# Mutating a minibinder against a CBS domain-containing protein

The target is a CBS domain-containing protein from Bacillales.

Target sequence: MKVTEMMTSNVACCEPESKIQEAAQKMRELDVGVIPVCDNDQLVGVVTDRDVVINGVAHDIPVDAQVSQIMSTDIVTGNCNMLVEEAAELMAEHQVRRLPIVENDQLVGIVSLGDLAVNEQTGRRAGDTLEDISYPSEPNYK

Starting binder: SPYRYEIFEFELDGRRYYAFARRPRGSEDGADLQIVMVFDENGNELSREEARETVREAREARR

This is the structural model for those sequences.
Amino acid sequence: MKVTEMMTSNVACCEPESKIQEAAQKMRELDVGVIPVCDNDQLVGVVTDRDVVINGVAHDIPVDAQVSQIMSTDIVTGNCNMLVEEAAELMAEHQVRRLPIVENDQLVGIVSLGDLAVNEQTGRRAGDTLEDISYPSEPNYK
Amino acid sequence: SPYRYEIFEFELDGRRYYAFARRPRGSEDGADLQIVMVFDENGNELSREEARETVREAREARR
């Protein structure tokens, strides 16, 4: 299965000149922790709730400043031909919850770990697996 | 990656959950499986505390 068969294709994004407050309002309204940042239809970054706190508030950046001042530009992306298994592995490797999907540098969708998990077709039952389970000490996904 | 990643489902009280889990490469089945995240049936991530409690309760229920 390709990511395009299950991704969210109507993605709300903002522009580099958007106010931090506007990005935060979109996060609240859409109940997401990340907003893509697009310039002339091309993905140039993402702004996360962590960016707002760590890069913004912690440095006294006012909420009416531009998202470009605090956004992440070293972003992990997928492409339209990527398989869902490859996307899950890439997201695990980079510890990200959401993966923007680009085609010709344009944002065409986004996929989340939650969507990948519930769309798994195998439907594997845990069986005895639950008895040997532990939690990692510090799995920090962004 | 030093880990192999898996997704599996389990039930608790008639509700379905999905676990995103990992184990070290080369580990045997039934050993060293670590739950990274748990999602409800709609793909919404549970908090760390909710995930631990849900898995613990599911283990207890399977006896």

Every verdict on binding here is computed from structures that are themselves predicted; nothing is measured.

## His9 and Tyr30

Q: Tighter or looser predicted binding with histidine in place of the binder's Glu9 and tyrosine in place of Gly30?

A: Neither, really, so the starting design remains the running best. His9 keeps the backbone hydrogen bonds to target Arg124 and Ala126, which need no particular side chain. Tyr30 settles against target Asp132, but the binder's Leu33 loses touch with target Thr129.

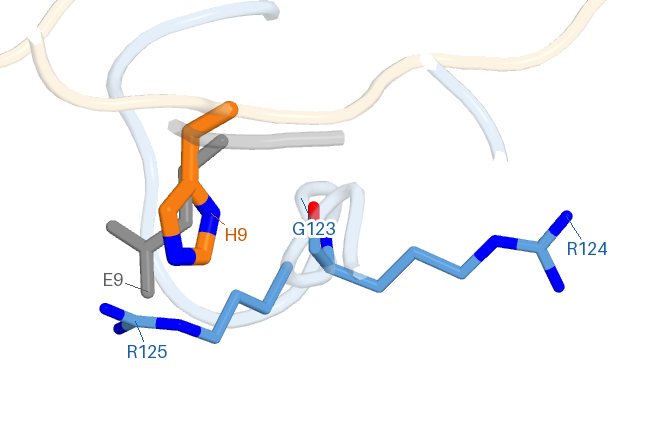
Histidine (orange) in place of Glu9 (gray), beside target Gly123, Arg124 and Arg125 (blue). In every panel, a dashed line is a polar contact in that particular model; the text follows the consensus of the predictions, so the two can differ.

## Thr5 and Met35

Q: How would binding shift if the binder took on threonine in place of Tyr5 and methionine in place of Ile35?

A: It is predicted to weaken sharply, and no reliable complex emerges. Tyr5 normally rests on target Ala92, and Ile35 on target Ile133 and Tyr135. Losing either the ring or the compact, branched side chain could undermine that packing.

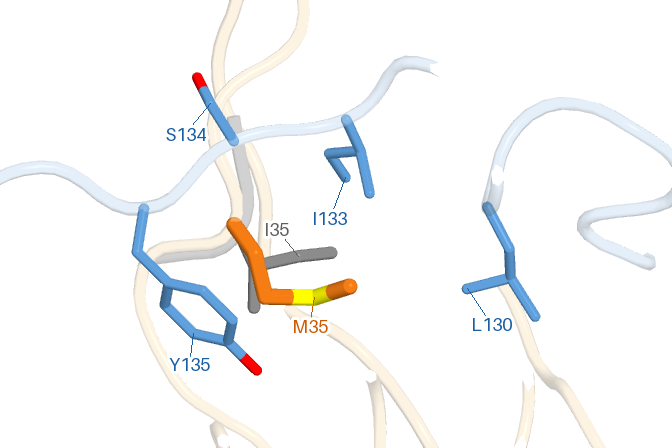
Methionine in place of Ile35, near target Ile133, Ser134 and Tyr135.

## Tyr9, His18 and Gly51

Q: In the model, do tyrosine in place of Glu9, histidine in place of Tyr18 and glycine in place of Ala51 tighten or loosen the complex?

A: They tighten it, and all three enter the running best. Tyr9, on the first strand, spreads over target Gly123, Arg124 and Arg125 with its backbone bonds intact. His18, on the second, still covers target Ala117 and Val118 and adds a hydrogen bond to the Ala117 backbone. These gains plausibly outweigh Gly51's lost bond to target Tyr135.

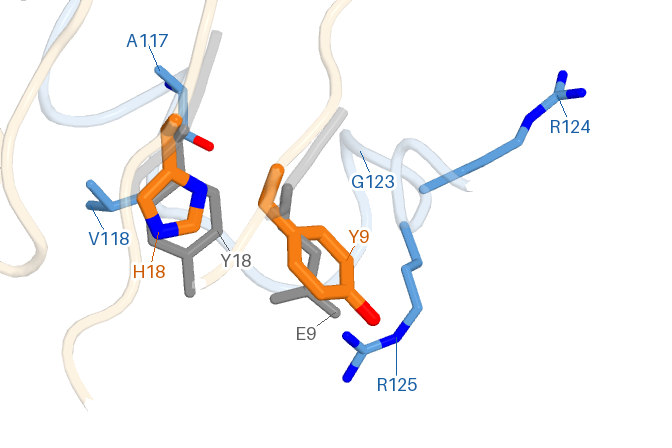
Tyrosine in place of Glu9 and histidine in place of Tyr18, with target Ala117, Val118 and Gly123 to Arg125.

## Gln11 and Ala25

Q: Tighter or looser after glutamine in place of Glu11 and alanine in place of Arg25?

A: Neither, by prediction, and the running best stands. Salt bridges to target Arg125 and Glu89 disappear, while the binder's Glu6 forms one with target Arg124. Perhaps the old pairs contribute little, or the new one compensates.

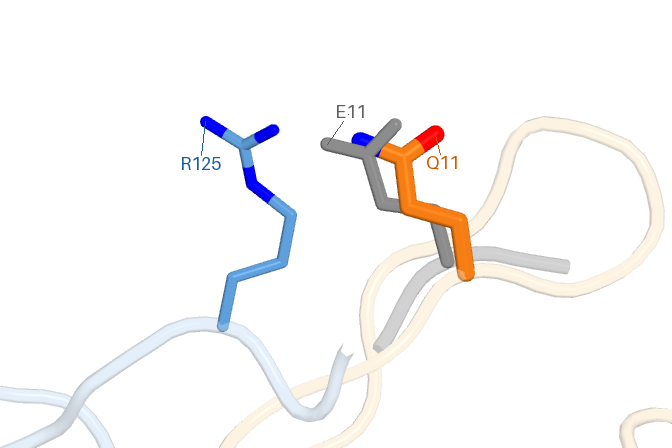
Glutamine in place of Glu11, beside target Arg125.

## Ile51 and Gln59

Q: How would binding respond to isoleucine in place of Gly51 and glutamine in place of Arg59?

A: It would likely weaken, the model says, so neither helix mutation stays. Despite its bulk, Ile51 only grazes target Tyr135. Gln59 bonds to the target backbone at Leu130 but no longer at Ile133. The binder's Val38 and Arg48 also leave target Tyr135, suggesting a poorer fit around that ring.

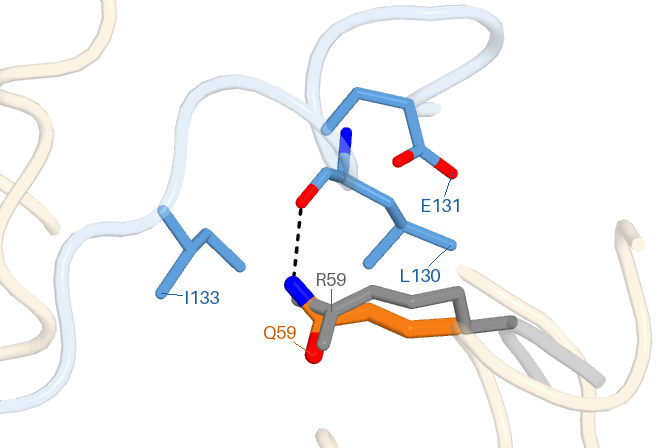
Glutamine in place of Arg59, near target Leu130, Glu131 and Ile133.

## Glu9, Tyr33 and Glu48

Q: Does the modelled complex tighten or loosen with glutamate in place of Tyr9, tyrosine in place of Leu33 and glutamate in place of Arg48?

A: It loosens, and the design is dropped. Glu9 gains a salt bridge to target Arg125 but loses the backbone pairing with Arg124 and Ala126. Tyr33 gives up leucine's packing against target Thr129 and Ile133. Glu48 keeps only target Tyr135, possibly because arginine's former partner, target Glu138, repels an acid.

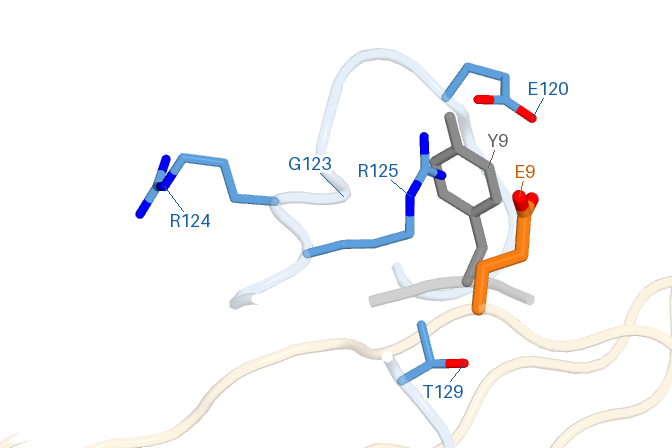
Glutamate in place of Tyr9, near target Arg124, Arg125 and Thr129.

## Tyr8, Glu34 and Glu35

Q: Tighter or looser with tyrosine in place of Phe8 and glutamate in place of both Gln34 and Ile35?

A: Predicted binding hardly changes, so the running best stays. The binder does shift: Glu35 leaves target Ile133 and Tyr135 for Pro139 and Tyr141, and hydrogen-bonds to target Gln95. Glu34 has no lasting partner, while Tyr8 retains target Ile133. A similar outcome can conceal a different interface.

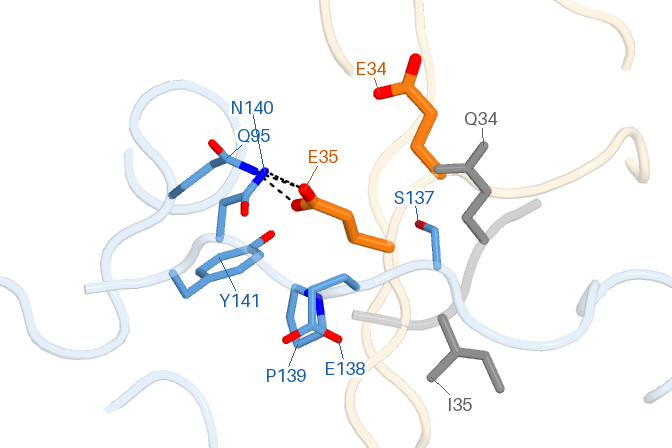
Glutamate in place of Gln34 and Ile35, with the old binder laid onto the new pose, near target Gln95, Pro139 and Tyr141.

## Tyr45 and His48

Q: How would binding shift with tyrosine in place of Glu45 and histidine in place of Arg48?

A: It is expected to weaken greatly, with no trustworthy placement of the binder. Tyrosine cannot reproduce Glu45's salt bridge to target Arg97, and histidine probably lacks arginine's reach across target Tyr135, Glu138 and Pro139. Either loss could be responsible.

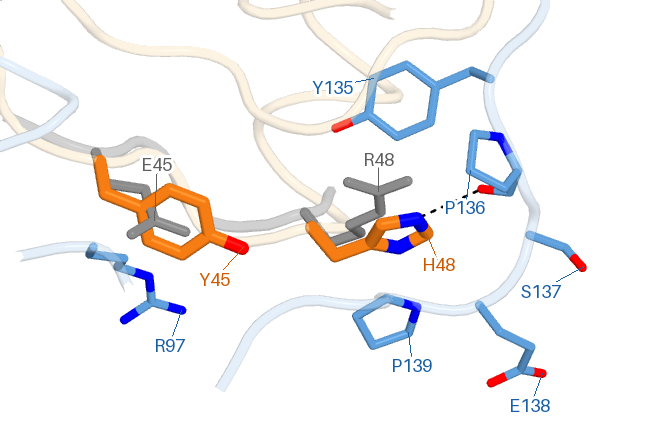
Tyrosine in place of Glu45 and histidine in place of Arg48, with target Arg97 and Tyr135 to Pro139.

## Val35 and Asn62

Q: In the model, do valine in place of Ile35 and asparagine in place of Arg62 tighten or loosen the complex?

A: Neither, and they are not carried forward. Valine, also branched and hydrophobic, preserves the packing on target Ile133 and Tyr135 and the backbone pairing with Ser134. Asn62 forfeits arginine's links to target Gly127 and Asp128, apparently at little cost.

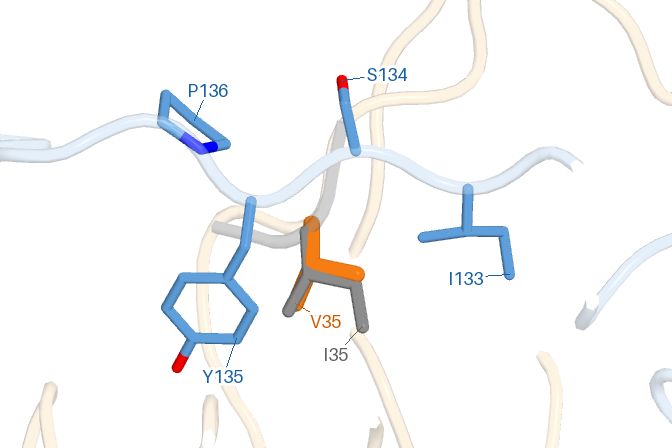
Valine in place of Ile35, beside target Ile133 to Pro136.

## Leu11, Asn34 and Tyr52

Q: Tighter or looser after leucine in place of Glu11, asparagine in place of Gln34 and tyrosine in place of Arg52?

A: Much looser, as computed. Leu11 touches target Arg125 but cannot pair with its charge, the shorter Asn34 leaves target Pro136, and Tyr52 meets target Tyr135 without arginine's hydrogen bonds. The binder's Arg48 also loses target Tyr135 and Pro136, so a weakened hold on that loop is a plausible cause.

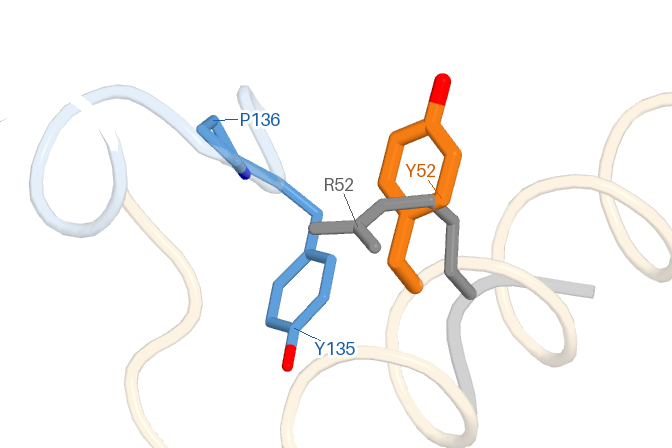
Tyrosine in place of Arg52, beside target Tyr135 and Pro136.

## Glu5, Met52 and Leu55

Q: How would binding change if the binder took on glutamate in place of Tyr5, methionine in place of Arg52 and leucine in place of Val55?

A: It is predicted to fall steeply, leaving no dependable structure to inspect. Glutamate brings charge where a ring meets target Ala92, methionine lacks arginine's hydrogen-bonding group, and leucine reshapes a contact with target Tyr135. Any of these might contribute.

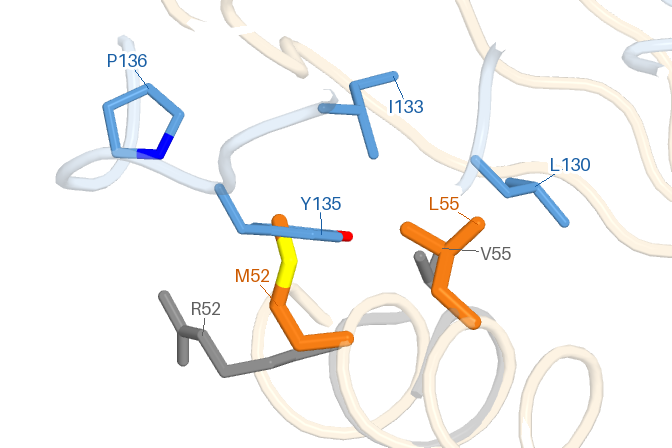
Methionine in place of Arg52 and leucine in place of Val55, laid onto the earlier pose near target Ile133 and Tyr135.

## Met7 and Val39

Q: Does the modelled complex tighten or loosen with methionine in place of Ile7 and valine in place of Phe39?

A: It loosens drastically, and the binder's position becomes uncertain. In the running best, both residues meet a target helix, Ile7 at Leu116 and Ala117, and Phe39 at Leu113, Gly114 and Ala117. Valine may be too small for this nonpolar surface, or methionine too flexible.

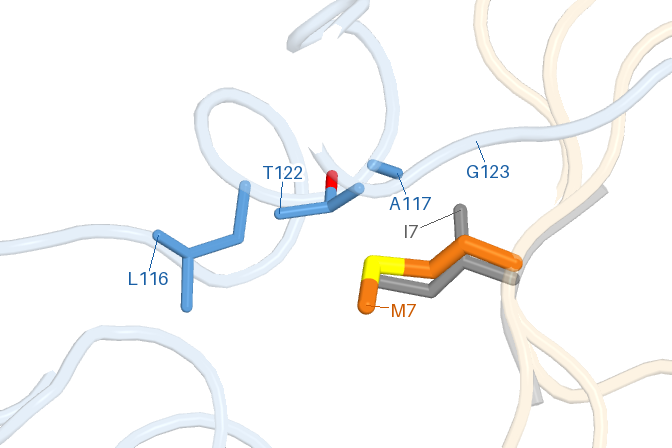
Methionine in place of Ile7, near target Leu116, Ala117, Thr122 and Gly123.

## Leu5 and Lys11

Q: Tighter or looser with leucine in place of Tyr5 and lysine in place of Glu11?

A: Far looser in the prediction. Leu5 reaches target Ala88 and Glu89 as well as Ala92, but the binder's Phe20 slips off Ala92. Lys11 loses the salt bridge to target Arg125 and may be repelled by it. Since the Gln11 design tolerates losing that bridge, the contacts do not fully explain so large a drop.

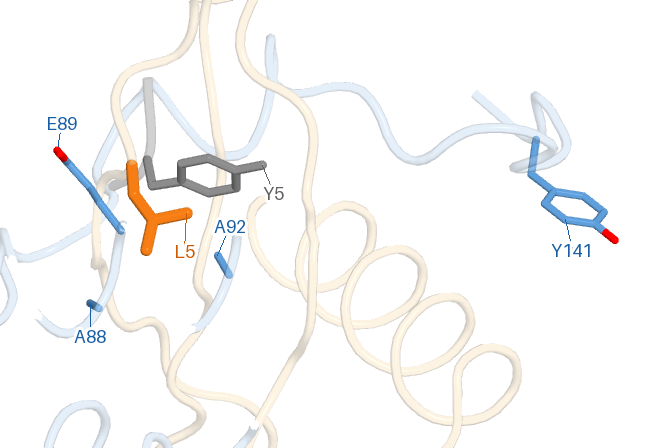
Leucine in place of Tyr5, near target Ala88, Glu89 and Ala92.

## Phe7 and Asn30

Q: How would binding shift with phenylalanine in place of Ile7 and asparagine in place of Gly30?

A: It is predicted to strengthen, and both join the running best. Phe7 keeps target Leu116, Ala117 and Thr122 and extends to Ala88, so a broad ring seems to suit this surface. In a binder loop, Asn30 adds a hydrogen bond to target Thr129. Either or both could supply the gain.

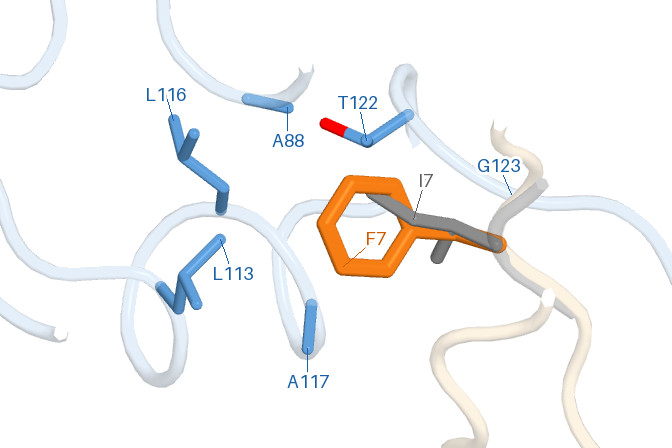
Phenylalanine in place of Ile7, among target Ala88, Leu116, Ala117 and Thr122.

## Val35 and Lys59

Q: In the model, do valine in place of Ile35 and lysine in place of Arg59 tighten or loosen the complex?

A: They tighten it, and both are carried forward. Val35 again keeps isoleucine's contacts. Lys59 gives up a hydrogen bond to target Leu130 but now lies against target Ile133 as well as bonding to its backbone. The earlier neutral design with Val35 hints that lysine helps, though neither is tested alone.

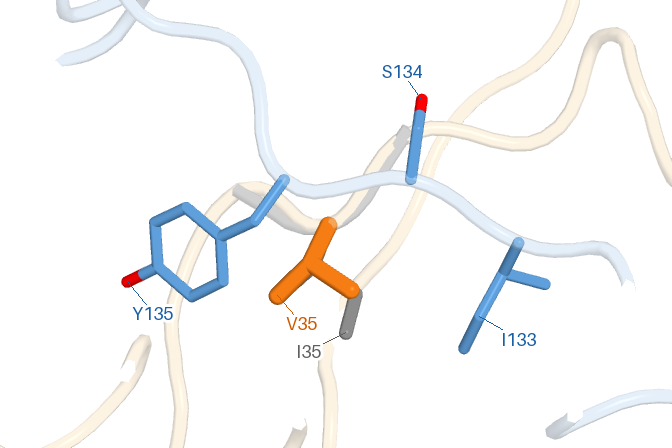
Valine in place of Ile35, beside target Ile133, Ser134 and Tyr135.

## Leu8 and His39

Q: Tighter or looser after leucine in place of Phe8 and histidine in place of Phe39?

A: Neither, really, in the model, and the running best holds. Leu8 loses target Ile133 but keeps Arg124 and Ala126. His39 covers target Leu113, Gly114 and Ala117 as phenylalanine does, suggesting that another flat ring can serve here.

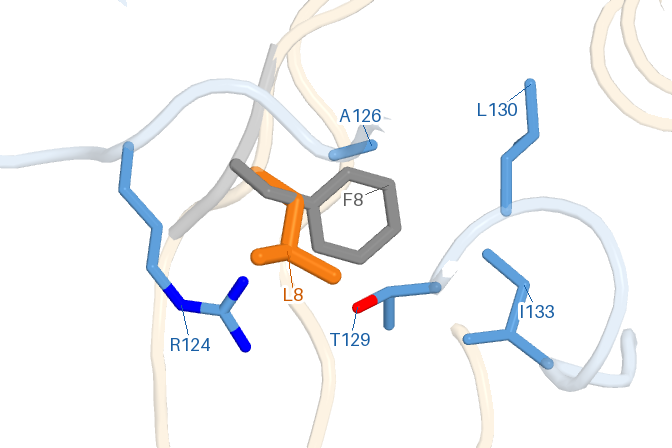
Leucine in place of Phe8, near target Arg124, Ala126 and Ile133.

## Thr22, Leu40 and Phe43

Q: How would binding respond to threonine in place of Arg22, leucine in place of Asp40 and phenylalanine in place of Gly43?

A: It is expected to weaken severely, with no convincing complex. Arg22 ordinarily leans on target Asn140, while Asp40 and Gly43 only skim the target near Val118. Aspartate and glycine often support turns, so bulky replacements might distort this binder loop.

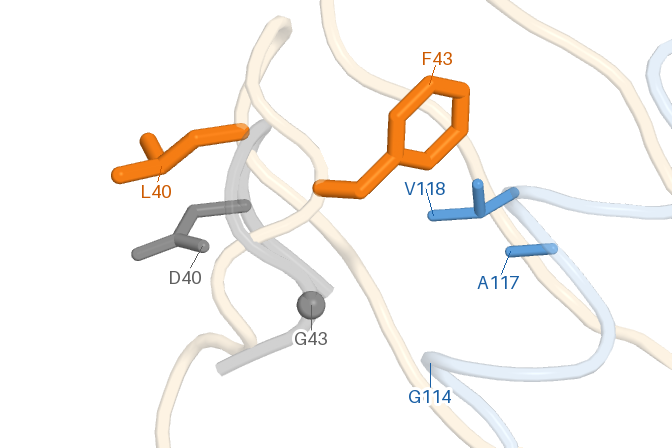
Leucine in place of Asp40 and phenylalanine in place of Gly43, near target Gly114, Ala117 and Val118.

## What this target wants

The best design overall carries Phe7, Tyr9, His18, Asn30, Val35, Gly51 and Lys59. Its interface is confidently modelled, and its predicted binding far exceeds the starting design's.

Final binder: SPYRYEFFYFELDGRRYHAFARRPRGSEDNADLQVVMVFDENGNELSREEGRETVREAKEARR

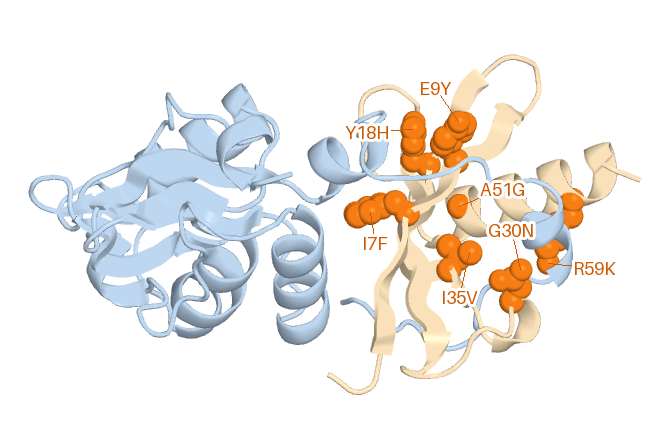
The final complex, with the target pale blue, the binder pale orange and side chains that differ from the start as orange spheres.

The predictions favor rings at binder positions 5, 7, 18 and 39 against the target's helices, especially around Ala88, Ala92, Leu113 and Ala117. Along the target's loops, they favor backbone pairing reinforced by packing: tyrosine at binder position 9 beside target Arg124, and a branched hydrophobic residue at 35 beside target Ser134. They also favor long, basic side chains at binder positions 48, 52 and 59, spanning target Leu130 to Pro139. The best design additionally pairs its Asn30 with target Thr129 and its Glu45 with target Arg97.

The predictions disfavor designs that replace the binder's Tyr5, Arg48 or Arg52, shrink position 39 to valine, or put bulky hydrophobic residues at 40 and 43. Each warning comes from combined mutations, so the blame on any single position remains an inference.